# Tuning an antibody Fv against ribosomal protein bS6m

The target was small ribosomal subunit protein bS6m from Propithecus coquereli.

Target sequence: MPRYELALILKAMQRPETAAALKRTIEALMDRGAVVRALENLGERALPYKMSVHSQRHSRGGYFLVDFYAPTTAVESMMEHLSRDIDVIRPNIIKHPLTQEVKECEGIVPVPLEEKLYSTKKKKK

Starting Fv, with VH and VL each numbered sequentially: VH: QVQLQQSGTELKKPGASVKISCKATGYPYASGLIEWIKQRPGHGLEWIGEIDQEFGDTNYNENFKGKATFTANTSSNTVYMQLSSLTSEDSAVYYCARENFFIGFEYWGQGTLVTVSA VL: DIVMTQSQKFMSTSVGDRVSVTCKASQNIDEFLAWYQEKPGQSPKTLIYSADKRYSGVPDRFTGSASGTDFTLTITNVQSEDLAEYFCQQYYGSPYTFGGGTKLEIK

Modelled complex:
């Protein structure tokens, strides 16, 4: 199964509501055959611009990364699911920047958060 | 395996400053939140604040604003805490820890002893 | 700020006993409560997260529980290596806060 990274901006909420949104996101991934490797909390911060989603304007959001394996067919379905979640300001799924075992002499250059959140999906060939 | 390696023991005079490092290893690139915690002898633990390793965003406990300053060097997977205008009340062991949203402070550094005496 | 209170500063027990360390939050923190173990000369280590979940590698003799804002770490069949200081910590909201600690002595 290919390895992906979900970059996720959630509404600024109290911890229980954020936890609930994260849990249902992970469950939705697993329901689509994903194996979740890790969840990274990047913290709450100001958005680069005010965003209006689901009839609300937001100036802040909670930033998260989810590292997972999934069938290629699951990605579009998962993006559609996330687009309907009222607590999700912005989802984006990309192929994970580290898709192979890293050798000591090569290293991996970190992908900027902006690229993770705003990159364009590539059509699978 | 994730590990946090802190810089060594510091002995300082009142009025000086000190900079403590915390280097993360055991994964291919730095991401996530690093927490800083103070432990004075005979006292409990006190949260100082946090820094995002990759992007440098910070959040400070109000009690430490003006005392502590966090910075990050993403290329070396290292974060720093600087303590300014040291007094004897700053004598403590300082920990860094890696945060996990569901677990709390999942991994802890070995601690850095700072002693402030005349 | 959320105040975490560990009213028992010291506890003494014997190998094989059952002991409970208590922690009270000044407000609702849901399940966002961790327990840490600090052995002499070592840094803190995670024992319990989400109030009642054991961290990876933690023996099952360590159990967390909660009732409202009252949290308990229970150690059954106490072993000599359990000599440590135990801290609760809320991670519900900033600023994150810790209990004052409970030192467990083995007779």

All structures and binding effects described here were predicted by computation, and none were measured.

## Trial 1: VL F32M

For VL F32M, the predicted outcome was a large loss of affinity, and the starting design remained the parent. In CDR-L1, VL F32 had rested against R15, P16 and A19 on a target helix. The variant could not be placed reliably. Methionine is also hydrophobic, so the loss suggested that this site depended on the shape of the phenyl ring.

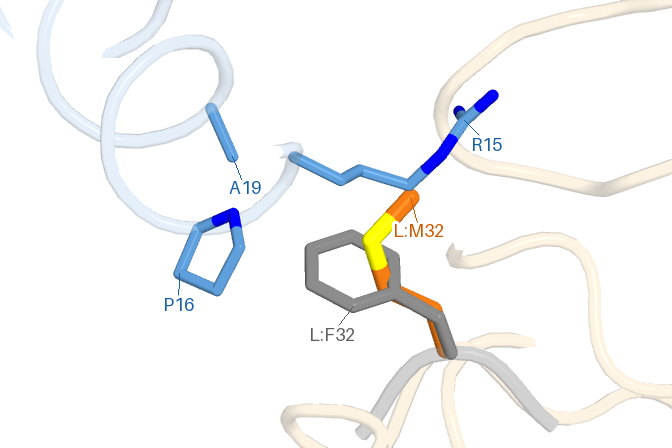
VL F32M overlaid on the parent's pose near target R15, P16 and A19, with the old side chain gray, the new one orange and target residues blue. The close-ups each come from a single predicted structure, whose polar contacts are dashed; the discussion ignores those that don't recur across predictions.

## Trial 2: VH F55I/F101V

VH F55I/F101V was predicted to be a much weaker binder than the parent and was dropped. VH F55 in CDR-H2 had lain against target P112 and L113. VH F101 in CDR-H3 had contacted target R15, T18, A19, L22, N41 and F64, and hydrogen-bonded to R15 through its backbone. No dependable complex emerged. Smaller, branched side chains may have underfilled either site.

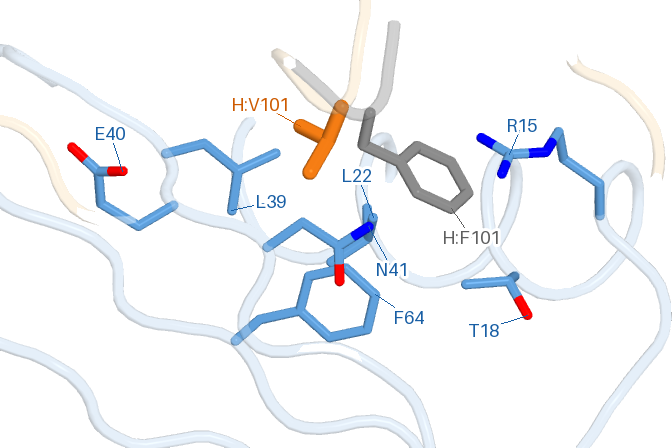
VH F101V overlaid on the parent's pose among target R15, T18, L22, N41 and F64.

## Trial 3: VH A30K and VL D30Y

With VH A30K and VL D30Y applied, binding was expected to strengthen, and this variant became the parent. VH position 30 made no steady contact before or after. VL Y30 met target P16 as the aspartate had, but an aromatic face plausibly suited the proline ring better. VH Y29 also gained contacts with target E40 and D67, and VL Y92 with R15, while VH L33 lost G43. Neither substitution could be credited alone.

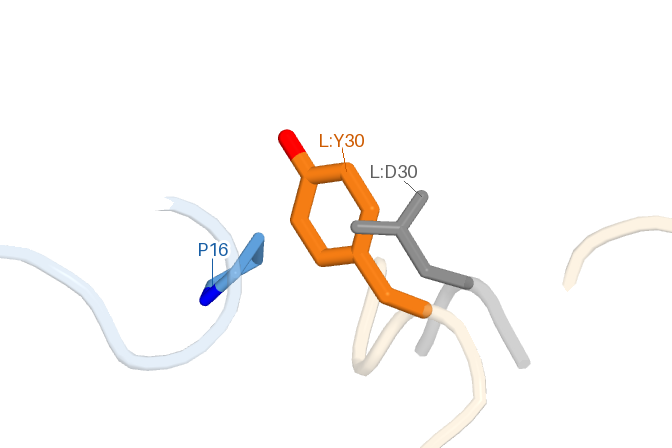
VL D30Y beside target P16.

## Trial 4: VH L33D and VL Y91Q

For VH L33D with VL Y91Q, predicted binding fell far below the parent's, and the pair was discarded. VH L33 in CDR-H1 had leaned on L42 in a target strand, and VL Y91 in CDR-L3 had made a backbone hydrogen bond to target R15. The variant's pose was uncertain. Glutamine could in principle have kept that bond, whereas a charge against leucine seemed a poor match.

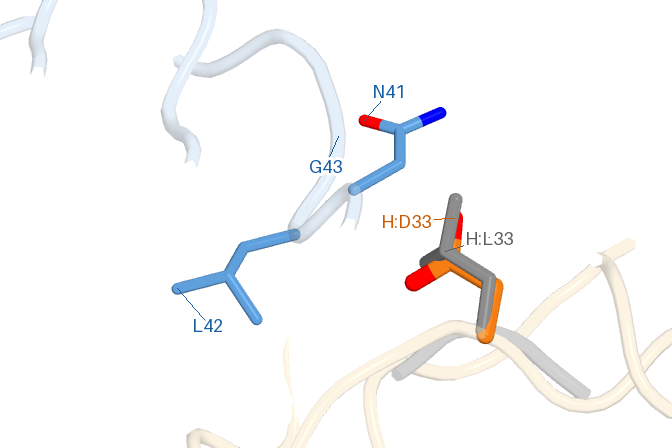
VH L33D overlaid on the parent's pose near target N41, L42 and G43.

## Trial 5: VH S31D and VL F32L/Y96K

With VH S31D and VL F32L/Y96K, the Fv was expected to bind far less avidly, so the parent stood. VH S31 had grazed target E40, L42 and L65, and VL Y96 had hydrogen-bonded to target R15. No trustworthy pose resulted. Aspartate near E40 and lysine near R15 both risked repulsion, while leucine removed the VL F32 ring.

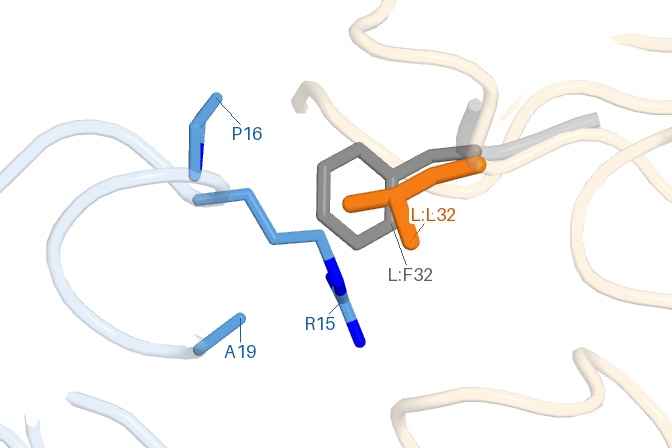
VL F32L overlaid on the parent's pose near target R15, P16 and A19.

## Trial 6: VH G32L and VL F32Q/Y49R

VH G32L with VL F32Q/Y49R gave a large predicted loss of affinity and was set aside. VH G32 had skimmed target E40, N41 and L42, and the framework residue VL Y49 had lacked steady contact. The binding mode was unresolved. Leucine may have crowded the target strand, and glutamine offered a polar amide where VL F32 had covered P16 and A19.

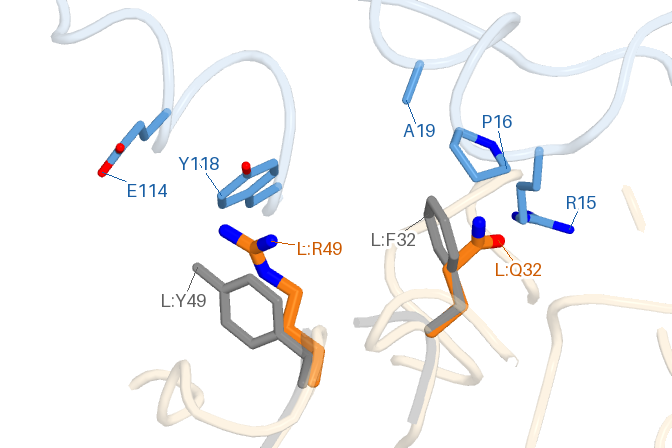
VL F32Q/Y49R overlaid on the parent's pose with target R15, P16, A19, E114 and Y118.

## Trial 7: VH Y29Q/F101Y

VH Y29Q/F101Y was modelled as a far weaker binder and was not kept. VH Y29 had covered target A38, E40 and D67, whereas glutamine only brushed E40. VH Y101 retained all of the phenylalanine's contacts. The visible damage therefore lay at position 29, although burying a new hydroxyl at 101 could also have been costly.

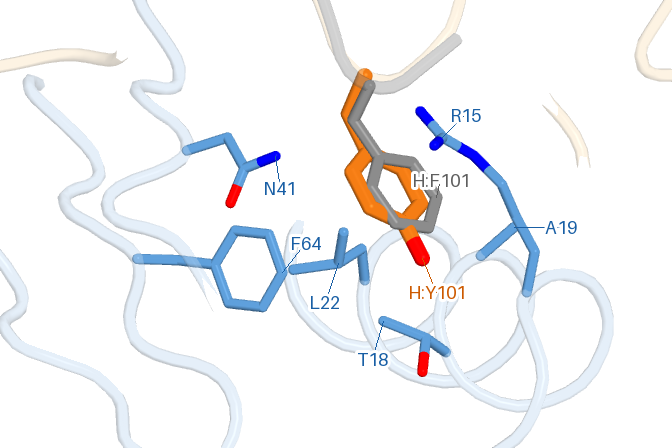
VH F101Y among target R15, T18, A19, L22, N41 and F64.

## Trial 8: VH D57G

Once VH D57G was applied, predicted binding strengthened, and the substitution was carried forward. VH D57 in CDR-H2 had lain against target R45 and formed a salt bridge with it, while glycine made no steady contact. The contacts did not explain the gain. Perhaps the bridge had not repaid the cost of stripping water from its charges, or glycine relaxed the loop.

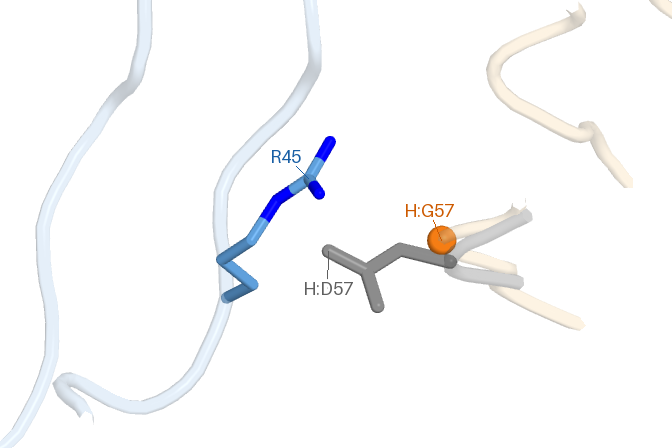
VH D57G near target R45, with the parent overlaid on the new pose.

## Trial 9: VH S31T/L33K and VL Y91R

For VH S31T/L33K with VL Y91R, the computed result was a loss of binding relative to the parent, which was retained. VH T31 kept serine's light contacts, and VH K33 kept target N41 but lost L42. VL R91 preserved the backbone bond to target R15 while bringing a positive charge close to it. Repulsion may explain why R15 lost its salt bridge with VH E99, its hydrogen bond with VL Y96 and its contact with VL Y92.

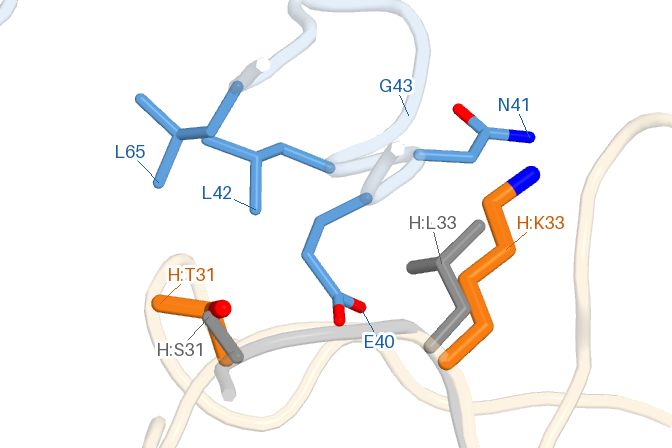
VH S31T/L33K beside target E40, N41, L42, G43 and L65.

## Trial 10: VH F101H and VL F32Y

With VH F101H and VL F32Y, the Fv was predicted to bind much less avidly, and neither was adopted. Both phenylalanines had contacted target R15 and A19, and the variant had no reliable placement. Each replacement kept a ring but added polarity, suggesting that aromaticity alone was insufficient for at least one site.

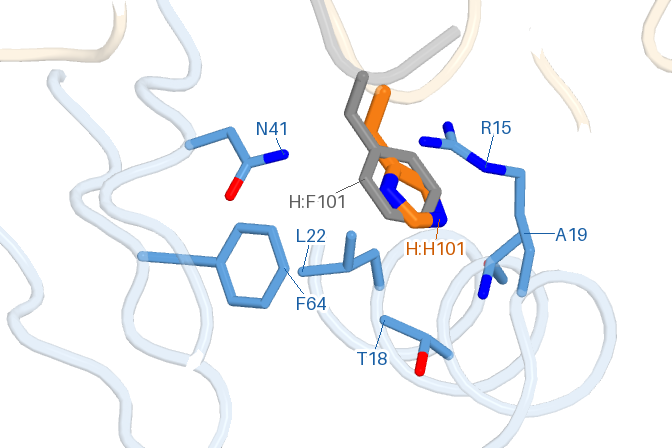
VH F101H among target R15, T18, A19, L22, N41 and F64.

## Trial 11: VH Y27W and VL F32Y/Y92D

The prediction for VH Y27W with VL F32Y/Y92D was a steep loss of affinity, leaving the parent unchanged. VH Y27 had only grazed target A38, but VL Y92 had hydrogen-bonded to target Q14 and covered R15 and P16. The pose was again undetermined. Aspartate could hardly supply that broad surface, though the recurring VL F32Y was also suspect.

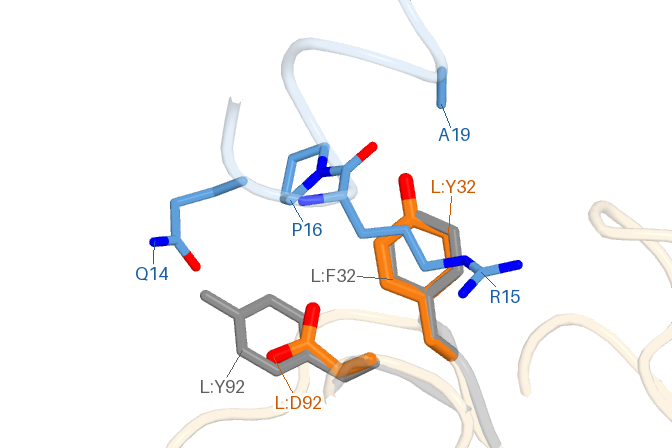
VL F32Y/Y92D overlaid on the parent's pose near target Q14, R15, P16 and A19.

## Trial 12: VH L33G/N59G

VH L33G/N59G was computed to be a much weaker binder and went no further. VH L33 had pressed against target N41 and L42, whereas glycine just reached N41. VH position 59 had no steady contact either way. VH F55 gained target R45 and VL E31 formed a salt bridge with K23, but VL Y92 lost its bond to Q14. Together with the aspartate and lysine variants, this suggested that VH position 33 needed nonpolar bulk.

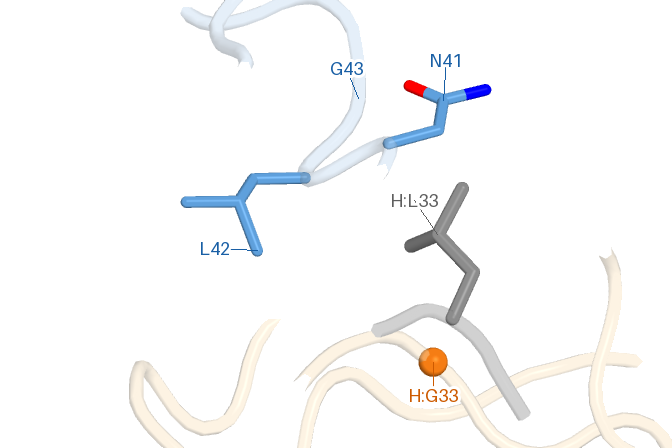
VH L33G beside target N41, L42 and G43.

## Trial 13: VH F101N and VL Y30Q

When VH F101N and VL Y30Q were applied, binding was expected to weaken sharply, and both were rejected. No credible pose was obtained. Amides had replaced the ring beside target P16 and the ring that reached target L22 and F64, probably sacrificing hydrophobic contact.

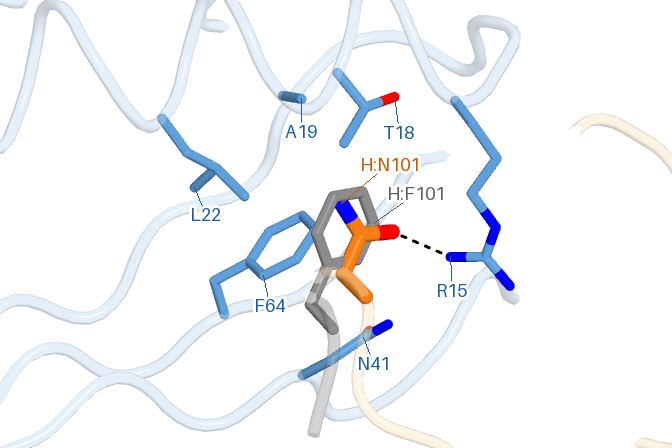
VH F101N among target R15, T18, A19, L22, N41 and F64.

## Trial 14: VH D52S/E54K

For VH D52S/E54K, predicted binding showed a gain over the parent, and the pair was carried forward. In CDR-H2, VH D52 had formed a salt bridge with target R45, whereas serine hydrogen-bonded to the backbone of L42. VH E54 had brushed target P110 and K116, and lysine made no steady contact. VH F55 gained target R45 and Y63, while VL Y92 lost its bond to Q14. A small hydroxyl may have let the loop sit closer to the strand, but the substitutions were not tested separately.

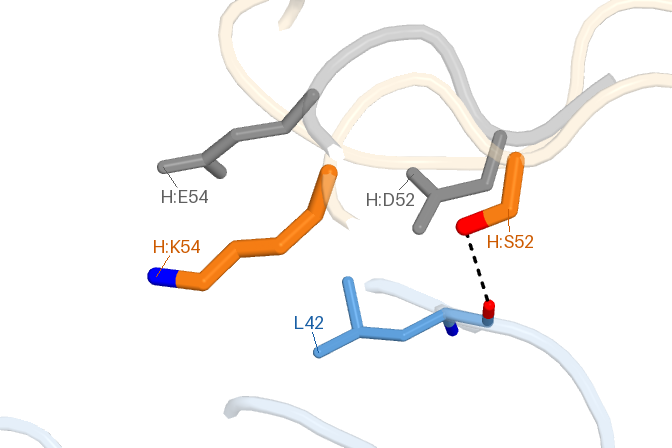
VH D52S/E54K near target L42, with the parent overlaid on the new pose.

## Trial 15: VH F102Q and VL Y91D/Y96W

With VH F102Q and VL Y91D/Y96W, the Fv was expected to bind far less avidly, and the parent was kept. VH F102 had contacted target A19, L22, K23 and L39, and glutamine held none of them. VL D91 kept the backbone bond to target R15 and nestled against it, but VL W96 lost tyrosine's hydrogen bond to R15. The pose moved, breaking the VH S52 bond and the salt bridge from VH R98 to target E40. New contacts from VH S31 and N59 to target E40 and E44, respectively, apparently did not compensate.

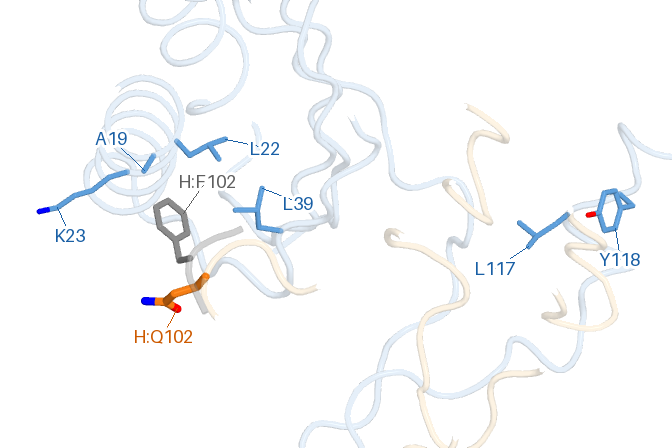
VH F102Q with target A19, L22, K23, L39, L117 and Y118.

## Trial 16: VH S31L/G32S and VL S56Q

VH S31L/G32S with VL S56Q brought a predicted loss of affinity and was not retained. VH L31 lost serine's light touch on target L65, and VH S32 lost glycine's on L42. VL position 56 remained without steady contact. The Fv shifted, and VH R98 lost its salt bridge with target E40, perhaps because larger CDR-H1 side chains displaced it.

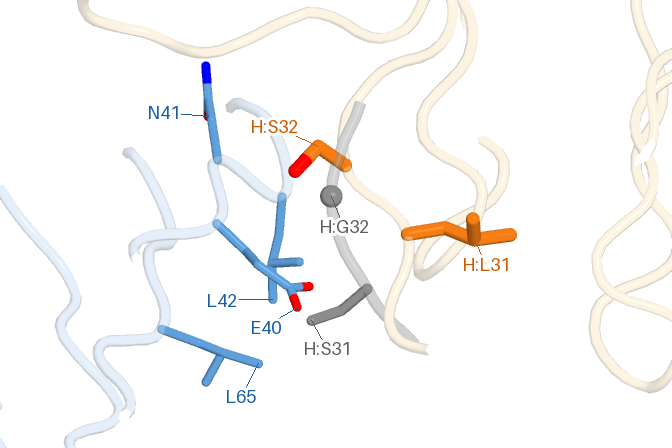
VH S31L/G32S beside target E40, N41, L42 and L65.

## Trial 17: VH Y27R/N100H and VL Y55I

VH Y27R/N100H with VL Y55I was predicted to be a stronger binder and replaced the parent. VH R27 lightly touched target E104, a complementary charge, where tyrosine had made no steady contact. VH N100 had grazed only target R15, while histidine also reached L39 and L117. VL position 55 had no steady contact before or after. These slight contacts did not clearly explain the gain, which may have come from an accompanying shift in pose.

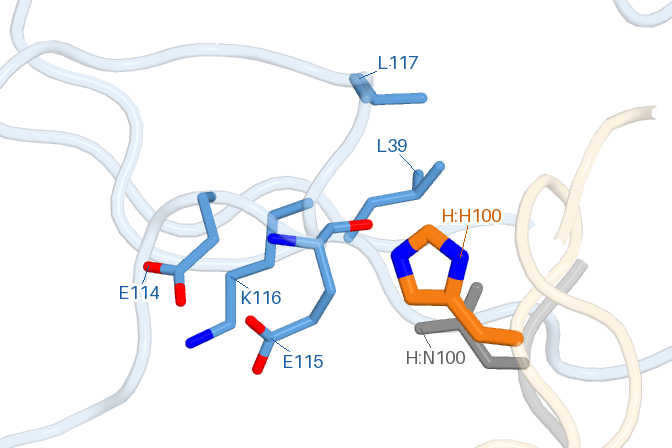
VH N100H near target L39, E114, E115, K116 and L117.

## The resulting design

The best design combined VH Y27R/A30K/D52S/E54K/D57G/N100H with VL D30Y/Y55I. It was predicted to bind far better than the starting Fv, with a confidently modelled interface.

Its sequence was: VH: QVQLQQSGTELKKPGASVKISCKATGRPYKSGLIEWIKQRPGHGLEWIGEISQKFGGTNYNENFKGKATFTANTSSNTVYMQLSSLTSEDSAVYYCAREHFFIGFEYWGQGTLVTVSA VL: DIVMTQSQKFMSTSVGDRVSVTCKASQNIYEFLAWYQEKPGQSPKTLIYSADKRISGVPDRFTGSASGTDFTLTITNVQSEDLAEYFCQQYYGSPYTFGGGTKLEIK

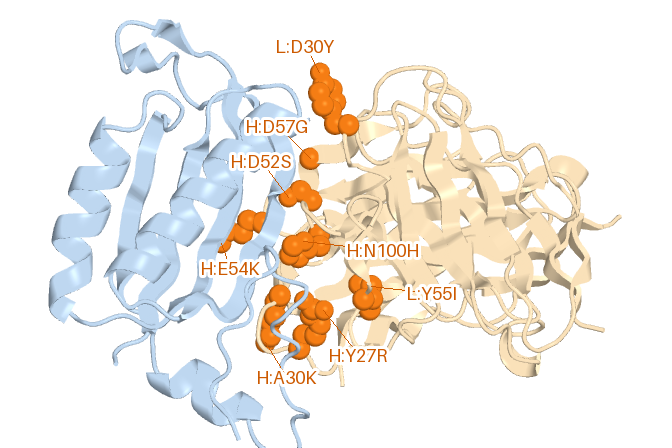
The final complex, with the target pale blue, the Fv pale orange and side chains differing from the start as orange spheres.

## What the target wanted from a binder

On the target helix spanning R15 to L22, the predictions favored phenylalanine at VH 101, VH 102 and VL 32, with tyrosine at VL 30 and 92 against P16. Target R15 was held by a salt bridge from VH E99, a hydrogen bond from VL Y96 and backbone bonds from VH F101 and VL Y91.

Along the target strand from A38 to G43, they favored an aromatic VH Y29, small residues at VH 31 and 32, and a nonpolar VH L33. VH R98 paired with target E40, and VH S52 bonded to the L42 backbone. Near target R45, the preferred design had VH F55 in contact and neither original aspartate. Target Y118 met VH F102 and VL Y49, S50 and K53.

The predictions argued against replacing the central phenylalanines, even conservatively, placing positive charge beside target R15, or crowding the strand. Only VL F32M and VH D57G were tested alone, so the other preferences remained inferences from combined substitutions.